The target is a DUF3872 domain-containing protein from Flavobacterium.

Target sequence: MKSIFKYKNFGFTAPFKYLWLFFVLMLSTSLLSSCEKEDLEIQKDFPFEVSVMPIPVAIANGQTVELRLTIQRKDRYSGNQYFIRYFQYEGLGLLRYDQQHSFVPNNLYAVPAEQFRLYYTSQAYVTHSFTLWISDNFGNEKQLNFQLNSINR

Starting binder sequence: SREAEYERALAAAERNYRLLLENRDDPAIADFLREVAYLMPGPTVDDGIEAYRRDNLAFARRRFGQ

Every structure and binding outcome here is computed, with nothing measured in the laboratory.

## Trial 1: N23Y/F64L

The binder's loop residue N23 grazes target L92 and Q123, while F64 in helix 3 packs against target Y89 and W133. Predicted affinity decreases sharply relative to the baseline, the best design so far, which here is the starting binder. No reliable pose emerges. Leucine may cover the aromatic pair poorly, though N23Y could also be responsible.

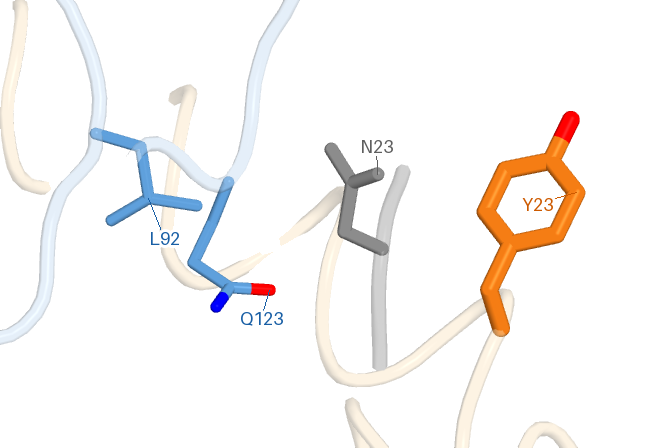
N23Y near target L92 and Q123, overlaid on the earlier pose, with the old side chain gray, the new one orange and target residues blue. Dashes in these pictures mark polar contacts in a single prediction; the text goes by what most predictions agree on, which may be fewer bonds.

## Trial 2: R15Y/V36W

R15 in helix 1 hydrogen-bonds to the backbone of target Y89, and V36 in helix 2 touches target V104. Predicted affinity is essentially unchanged, so the baseline stays. In a shifted pose, Y15 meets target E90 and W36 meets target P105. Helix 1 gains contacts while binder I29 and F32 lose some, which may even out.

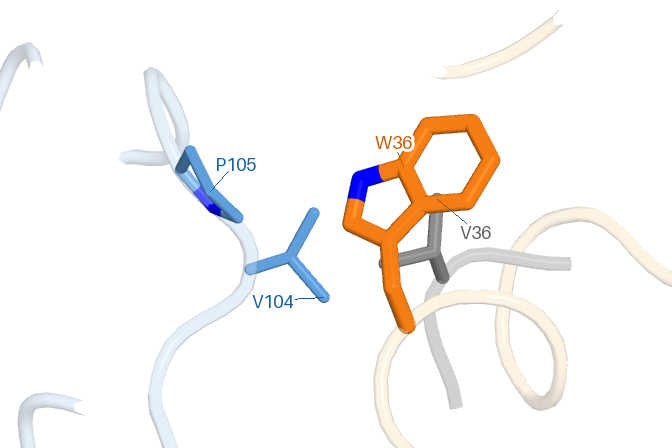
V36W with target V104 and P105.

## Trial 3: E35F/F64L

E35 in helix 2 rests against target H101, and F64 against target Y89 and W133. The pair is strongly disfavored by the calculation and yields no trustworthy pose. A second setback involving F64L suggests that its ring matters, although the substitution is not isolated.

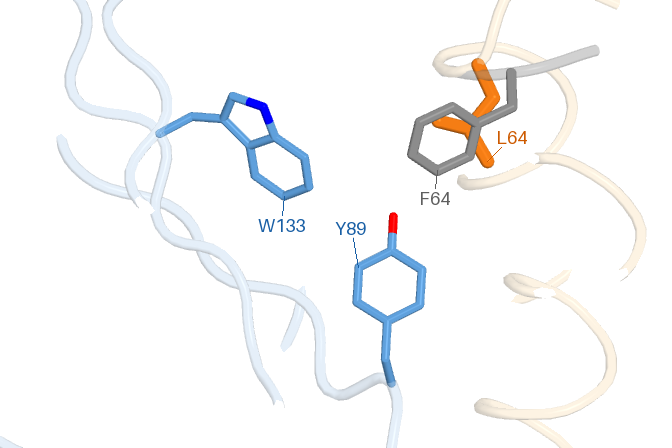
F64L with target Y89 and W133, overlaid on the earlier pose.

## Trial 4: N16L/E35Q

N16 in helix 1 hydrogen-bonds to the backbone of target Q88, and E35 touches target H101. The variant underperforms badly in silico, with no dependable placement. Leucine cannot hydrogen-bond through its side chain and glutamine removes a charge, so either loss could matter.

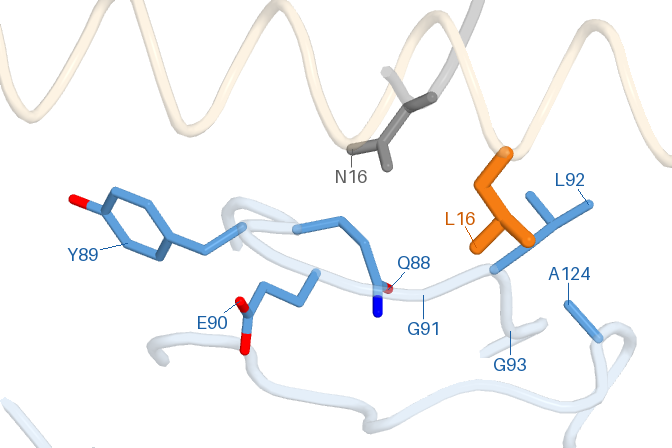
N16L beside target Q88 through G93 and A124, overlaid on the earlier pose.

## Trial 5: A9W/R15Y

In helix 1, A9 sits against target F87 and R15 bonds to the backbone of target Y89. These substitutions are expected to hurt. W9 reaches target F87 and Y89, but Y15 only skims the target, and binder N56 and F59 lose touch with target F87. The bulky tryptophan may crowd helix 3 off that ring.

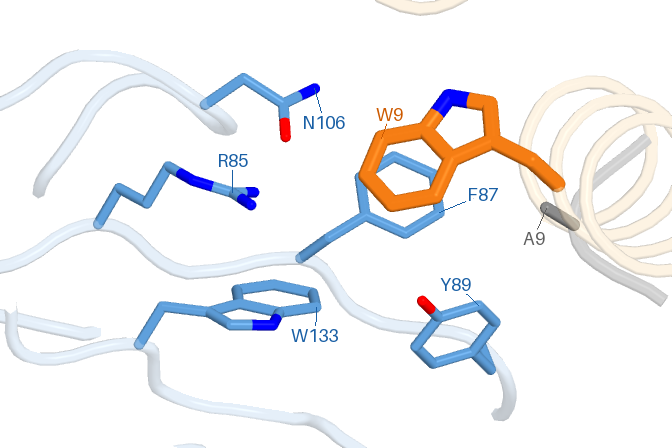
A9W with target R85, F87, Y89, N106 and W133.

## Trial 6: L20T/M40Y

L20 in helix 1 packs against target L92, while M40 in helix 2 has no lasting target contact. The variant outperforms the baseline in silico and replaces it, so both substitutions carry forward.

T20 only brushes target L92, but Y40 hydrogen-bonds to target N107 and binder F32 gains target V104. Helix 1 trades contacts, losing the R15 backbone bond among others. Tyrosine's long reach and polar tip plausibly suit this target loop, though L20T may share the credit.

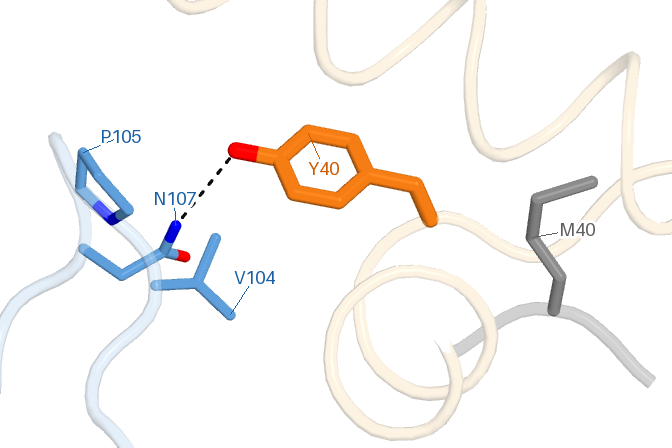
M40Y with target V104, P105 and N107, the old binder overlaid on the new pose.

## Trial 7: F32V/L39E

In helix 2, F32 lies against target L94, V104 and P105, and L39 also touches target V104. Predicted affinity decreases steeply, and no credible pose is found. Shrinking one side chain and charging the other probably leaves this hydrophobic patch poorly covered.

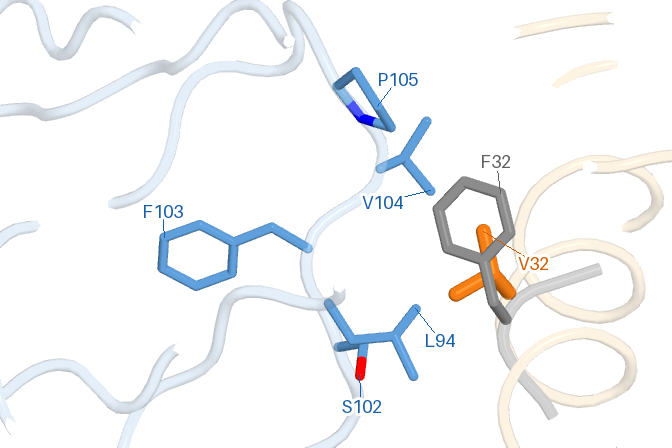
F32V with target L94 and S102 through P105.

## Trial 8: F32Y/F64L

F32 covers target L94, V104 and P105, while in this baseline F64 touches target F87 and W133. The calculation strongly disfavors the pair, leaving its pose uncertain. F64L has accompanied such results before, so this trial says little about the added hydroxyl at position 32.

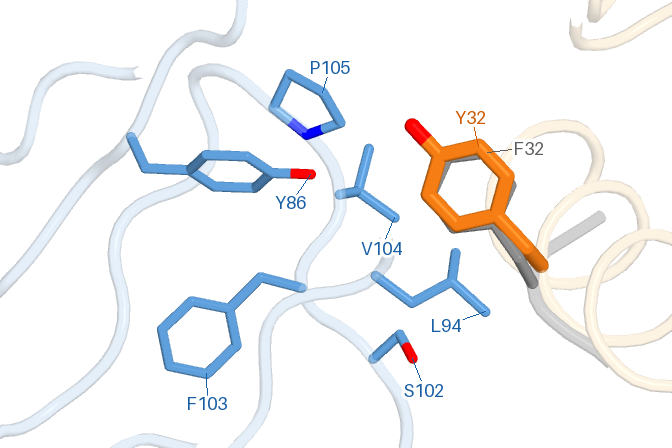
F32Y with target Y86, L94 and S102 through P105.

## Trial 9: F32N/E35D

F32 occupies the same hydrophobic patch, and E35 now both touches and hydrogen-bonds to target H101. The pair is expected to hurt considerably. D35 preserves those contacts. N32 keeps target L94 and bonds to the backbone of target S102 and F103, but loses target V104 and P105. The new hydrogen bonds apparently cannot replace the ring's nonpolar packing.

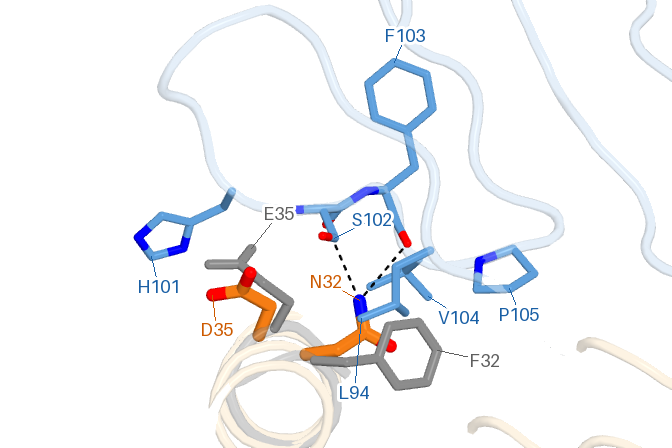
F32N/E35D with target L94 and H101 through P105.

## Trial 10: N23T/N56D

N23 lightly touches target L92, and N56 in helix 3 grazes target F87, P105 and N106. The variant falls far short of the baseline in silico and has no convincing pose. Such light contacts explain little, although placing a charge beside nonpolar rings may be costly.

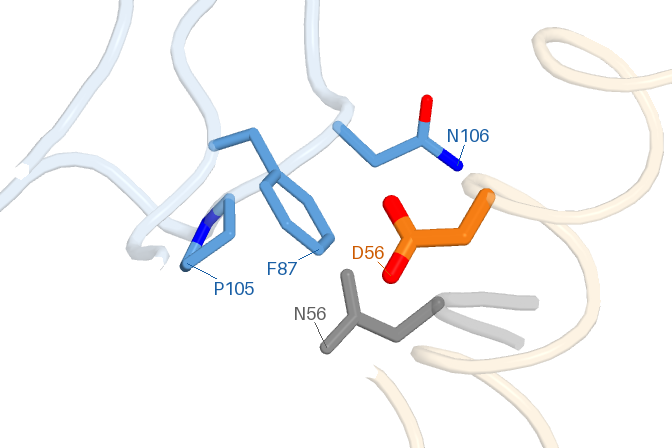
N56D with target F87, P105 and N106, overlaid on the earlier pose.

## Trial 11: A28S/F32Y

In helix 2, A28 skims target L94 and Q123, while F32 packs against target L94, V104 and P105. Predicted affinity decreases greatly. S28 makes the same faint contacts, whereas Y32 loses target P105. With valine, asparagine and tyrosine all faring poorly, position 32 seems to need a large, wholly nonpolar side chain, though each came with another substitution.

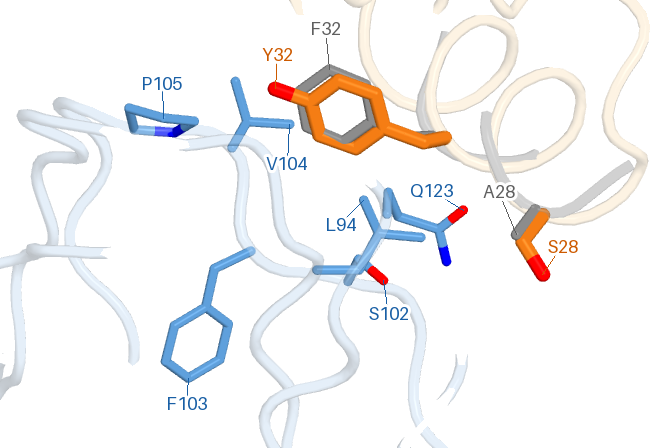
F32Y/A28S with target L94, S102 through P105 and Q123.

## Trial 12: A28T/F59T

A28 lies at the edge of target L94 and Q123, and F59 in helix 3 nestles among target R85, F87, N106 and W133. The pair is heavily disfavored by the calculation, with no reliable pose. Threonine is probably too small and polar to fill the space the ring occupied.

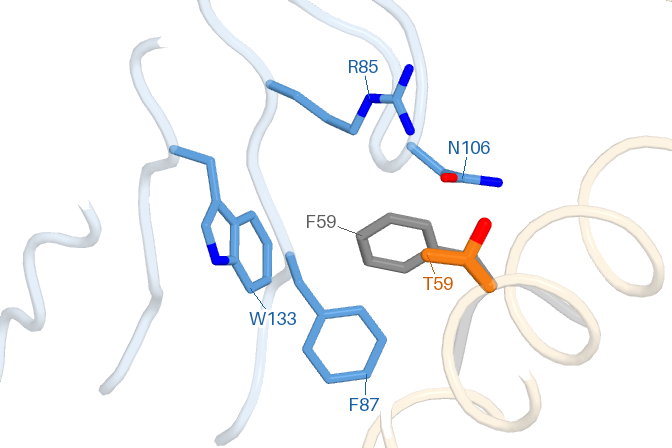
F59T with target R85, F87, N106 and W133, overlaid on the earlier pose.

## Trial 13: E35A/D55N

E35 hydrogen-bonds to target H101, and D55 in helix 3 bonds to target N106, both directly and through backbone. The variant underperforms severely in silico and cannot be placed with confidence. Alanine gives up the histidine bond and each substitution removes a negative charge, but their effects cannot be separated here.

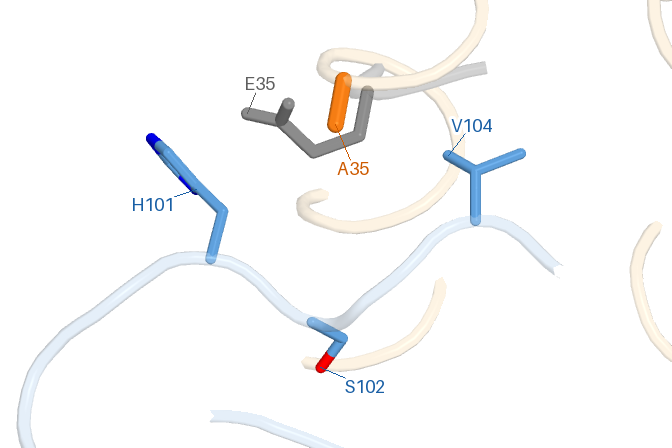
E35A with target H101, S102 and V104.

## Trial 14: R15V/Y52L

R15 now only brushes target Y89, while Y52 in helix 3 packs against target V104 and P105. These substitutions are expected to hurt a great deal, and no dependable pose results. Aromatic rings pack well on proline, so losing the tyrosine is a plausible cause. Valine's poor helix propensity could contribute too.

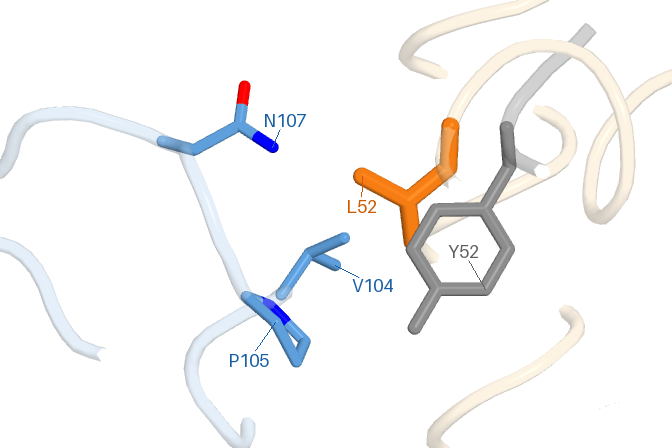
Y52L with target V104, P105 and N107, overlaid on the earlier pose.

## Trial 15: V36M/A60E

V36 touches target V104, and A60 in helix 3 touches target F87. Predicted affinity decreases. M36 makes only glancing contact, while E60 keeps target F87 and adds a hydrogen bond to target N106. However, binder F59 loses target F87 and W133, and E35 loses its histidine bond. The longer glutamate may displace more useful packing.

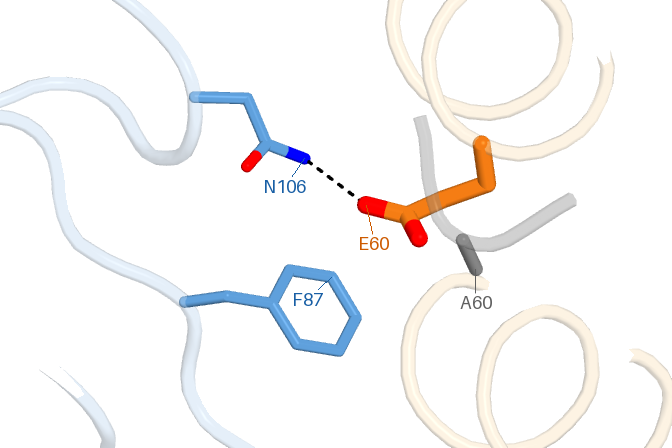
A60E with target F87 and N106.

## Trial 16: P41G/D55N

P41, in the loop after helix 2, has no steady target contact, and D55 hydrogen-bonds to target N106. The pair is strongly favored by the calculation, and both substitutions enter the baseline.

G41 stays clear of the target, and N55 keeps a bond to target N106, though the backbone bond goes. The pose shifts: binder R8 and R15 regain target Y89, and A12 meets target F87. Glycine may let the helices settle differently. D55N also appeared in trial 13, so either E35A caused that setback or D55N depends on its partner.

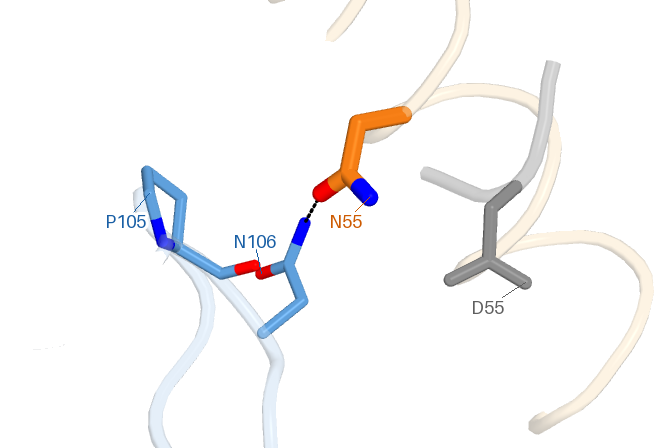
D55N with target P105 and N106.

## Trial 17: Y40R/F59V

In this baseline, Y40 packs against target V104 and P105 and bonds to the backbone of the latter. F59 sits among target R85, F87, N106 and W133. Predicted affinity decreases drastically. The binder takes a different pose in which neither new residue holds a contact, suggesting that one or both rings anchored it.

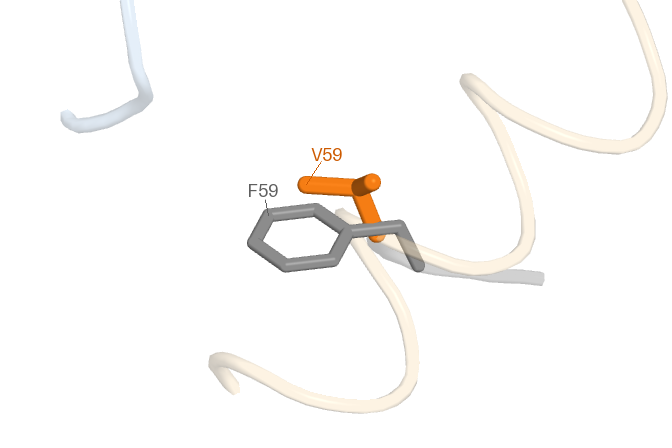
F59V, with the old binder overlaid on the new pose and no target residue close enough to draw.

## Trial 18: E7R/G48A

Neither E7 in helix 1 nor G48 in helix 3 keeps contact with the target. The variant underperforms by a wide margin in silico. The new residues also stay clear, yet binder N16, T20 and F32 lose target L92 while other contacts form. The effect is presumably indirect, perhaps through helix packing or charge.

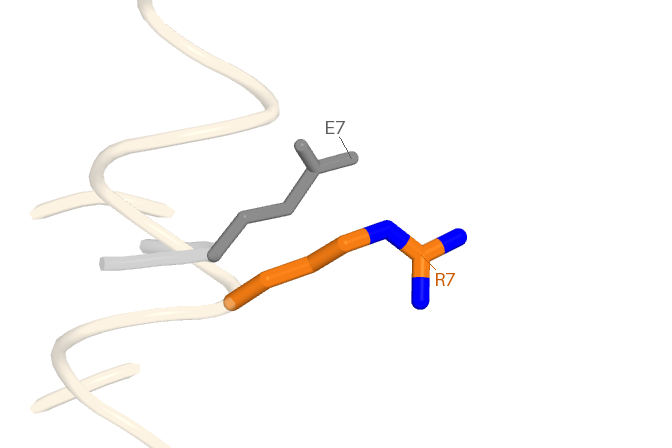
E7R, with no target residue close enough to draw.

## Trial 19: E7R/R54Q

E7 and helix 3 residue R54 both lack steady target contacts. The pair is disfavored by the calculation. Neither replacement reaches the target, but binder N16 and F32 again lose target L92, amid gains elsewhere. E7R is the shared suspect, though the contacts do not explain how it would act.

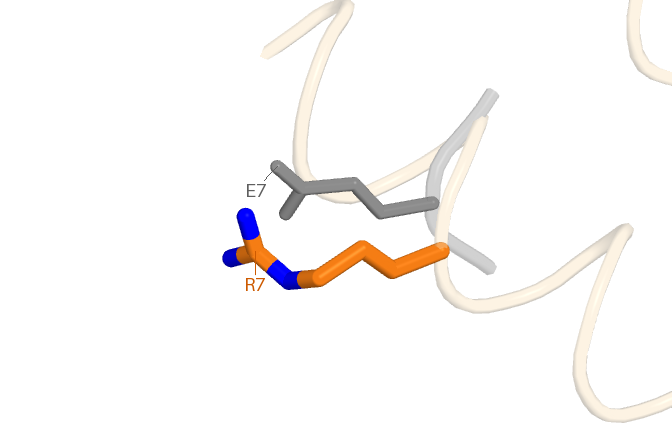
E7R, again with no target residue near enough to show.

## The final design

The best design overall comes from trial 16 and carries L20T/M40Y/P41G/D55N. It far outperforms the starting binder in silico, with a confidently predicted interface.

Final binder sequence: SREAEYERALAAAERNYRLTLENRDDPAIADFLREVAYLYGGPTVDDGIEAYRRNNLAFARRRFGQ

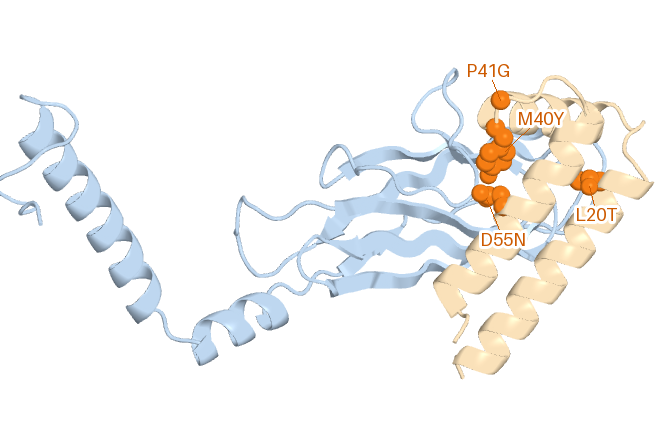
The final complex, with the target pale blue, the binder pale orange and side chains that differ from the start as orange spheres.

## What the target wants

Since substitutions came in pairs, preferences at single positions are inferences. The predictions favor aromatic cover for two largely hydrophobic regions. Around target F87, Y89 and W133, they favor phenylalanine at binder positions 59 and 64, with small alanines at 9, 12 and 60. Across target L92, L94, V104 and P105, they favor F32, Y40 and Y52, supported by nonpolar I29 and L39.

Polar side chains appear to position this packing. Binder R15 and N16 bond to the backbone of target Y89 and Q88, N55 and N56 bond to target N106, and R63 forms a salt bridge with target E141. Every variant replacing binder E35 fares poorly, although its final contact is with target L94 rather than H101. The best design also has threonine at 20 and glycine at 41.

The predictions disfavor shrinking the aromatic residues, adding polarity at binder position 32, crowding target F87 and gaining hydrogen bonds at the expense of packing. Even away from the interface, variants that reverse the charge of binder E7 are expected to bind less well.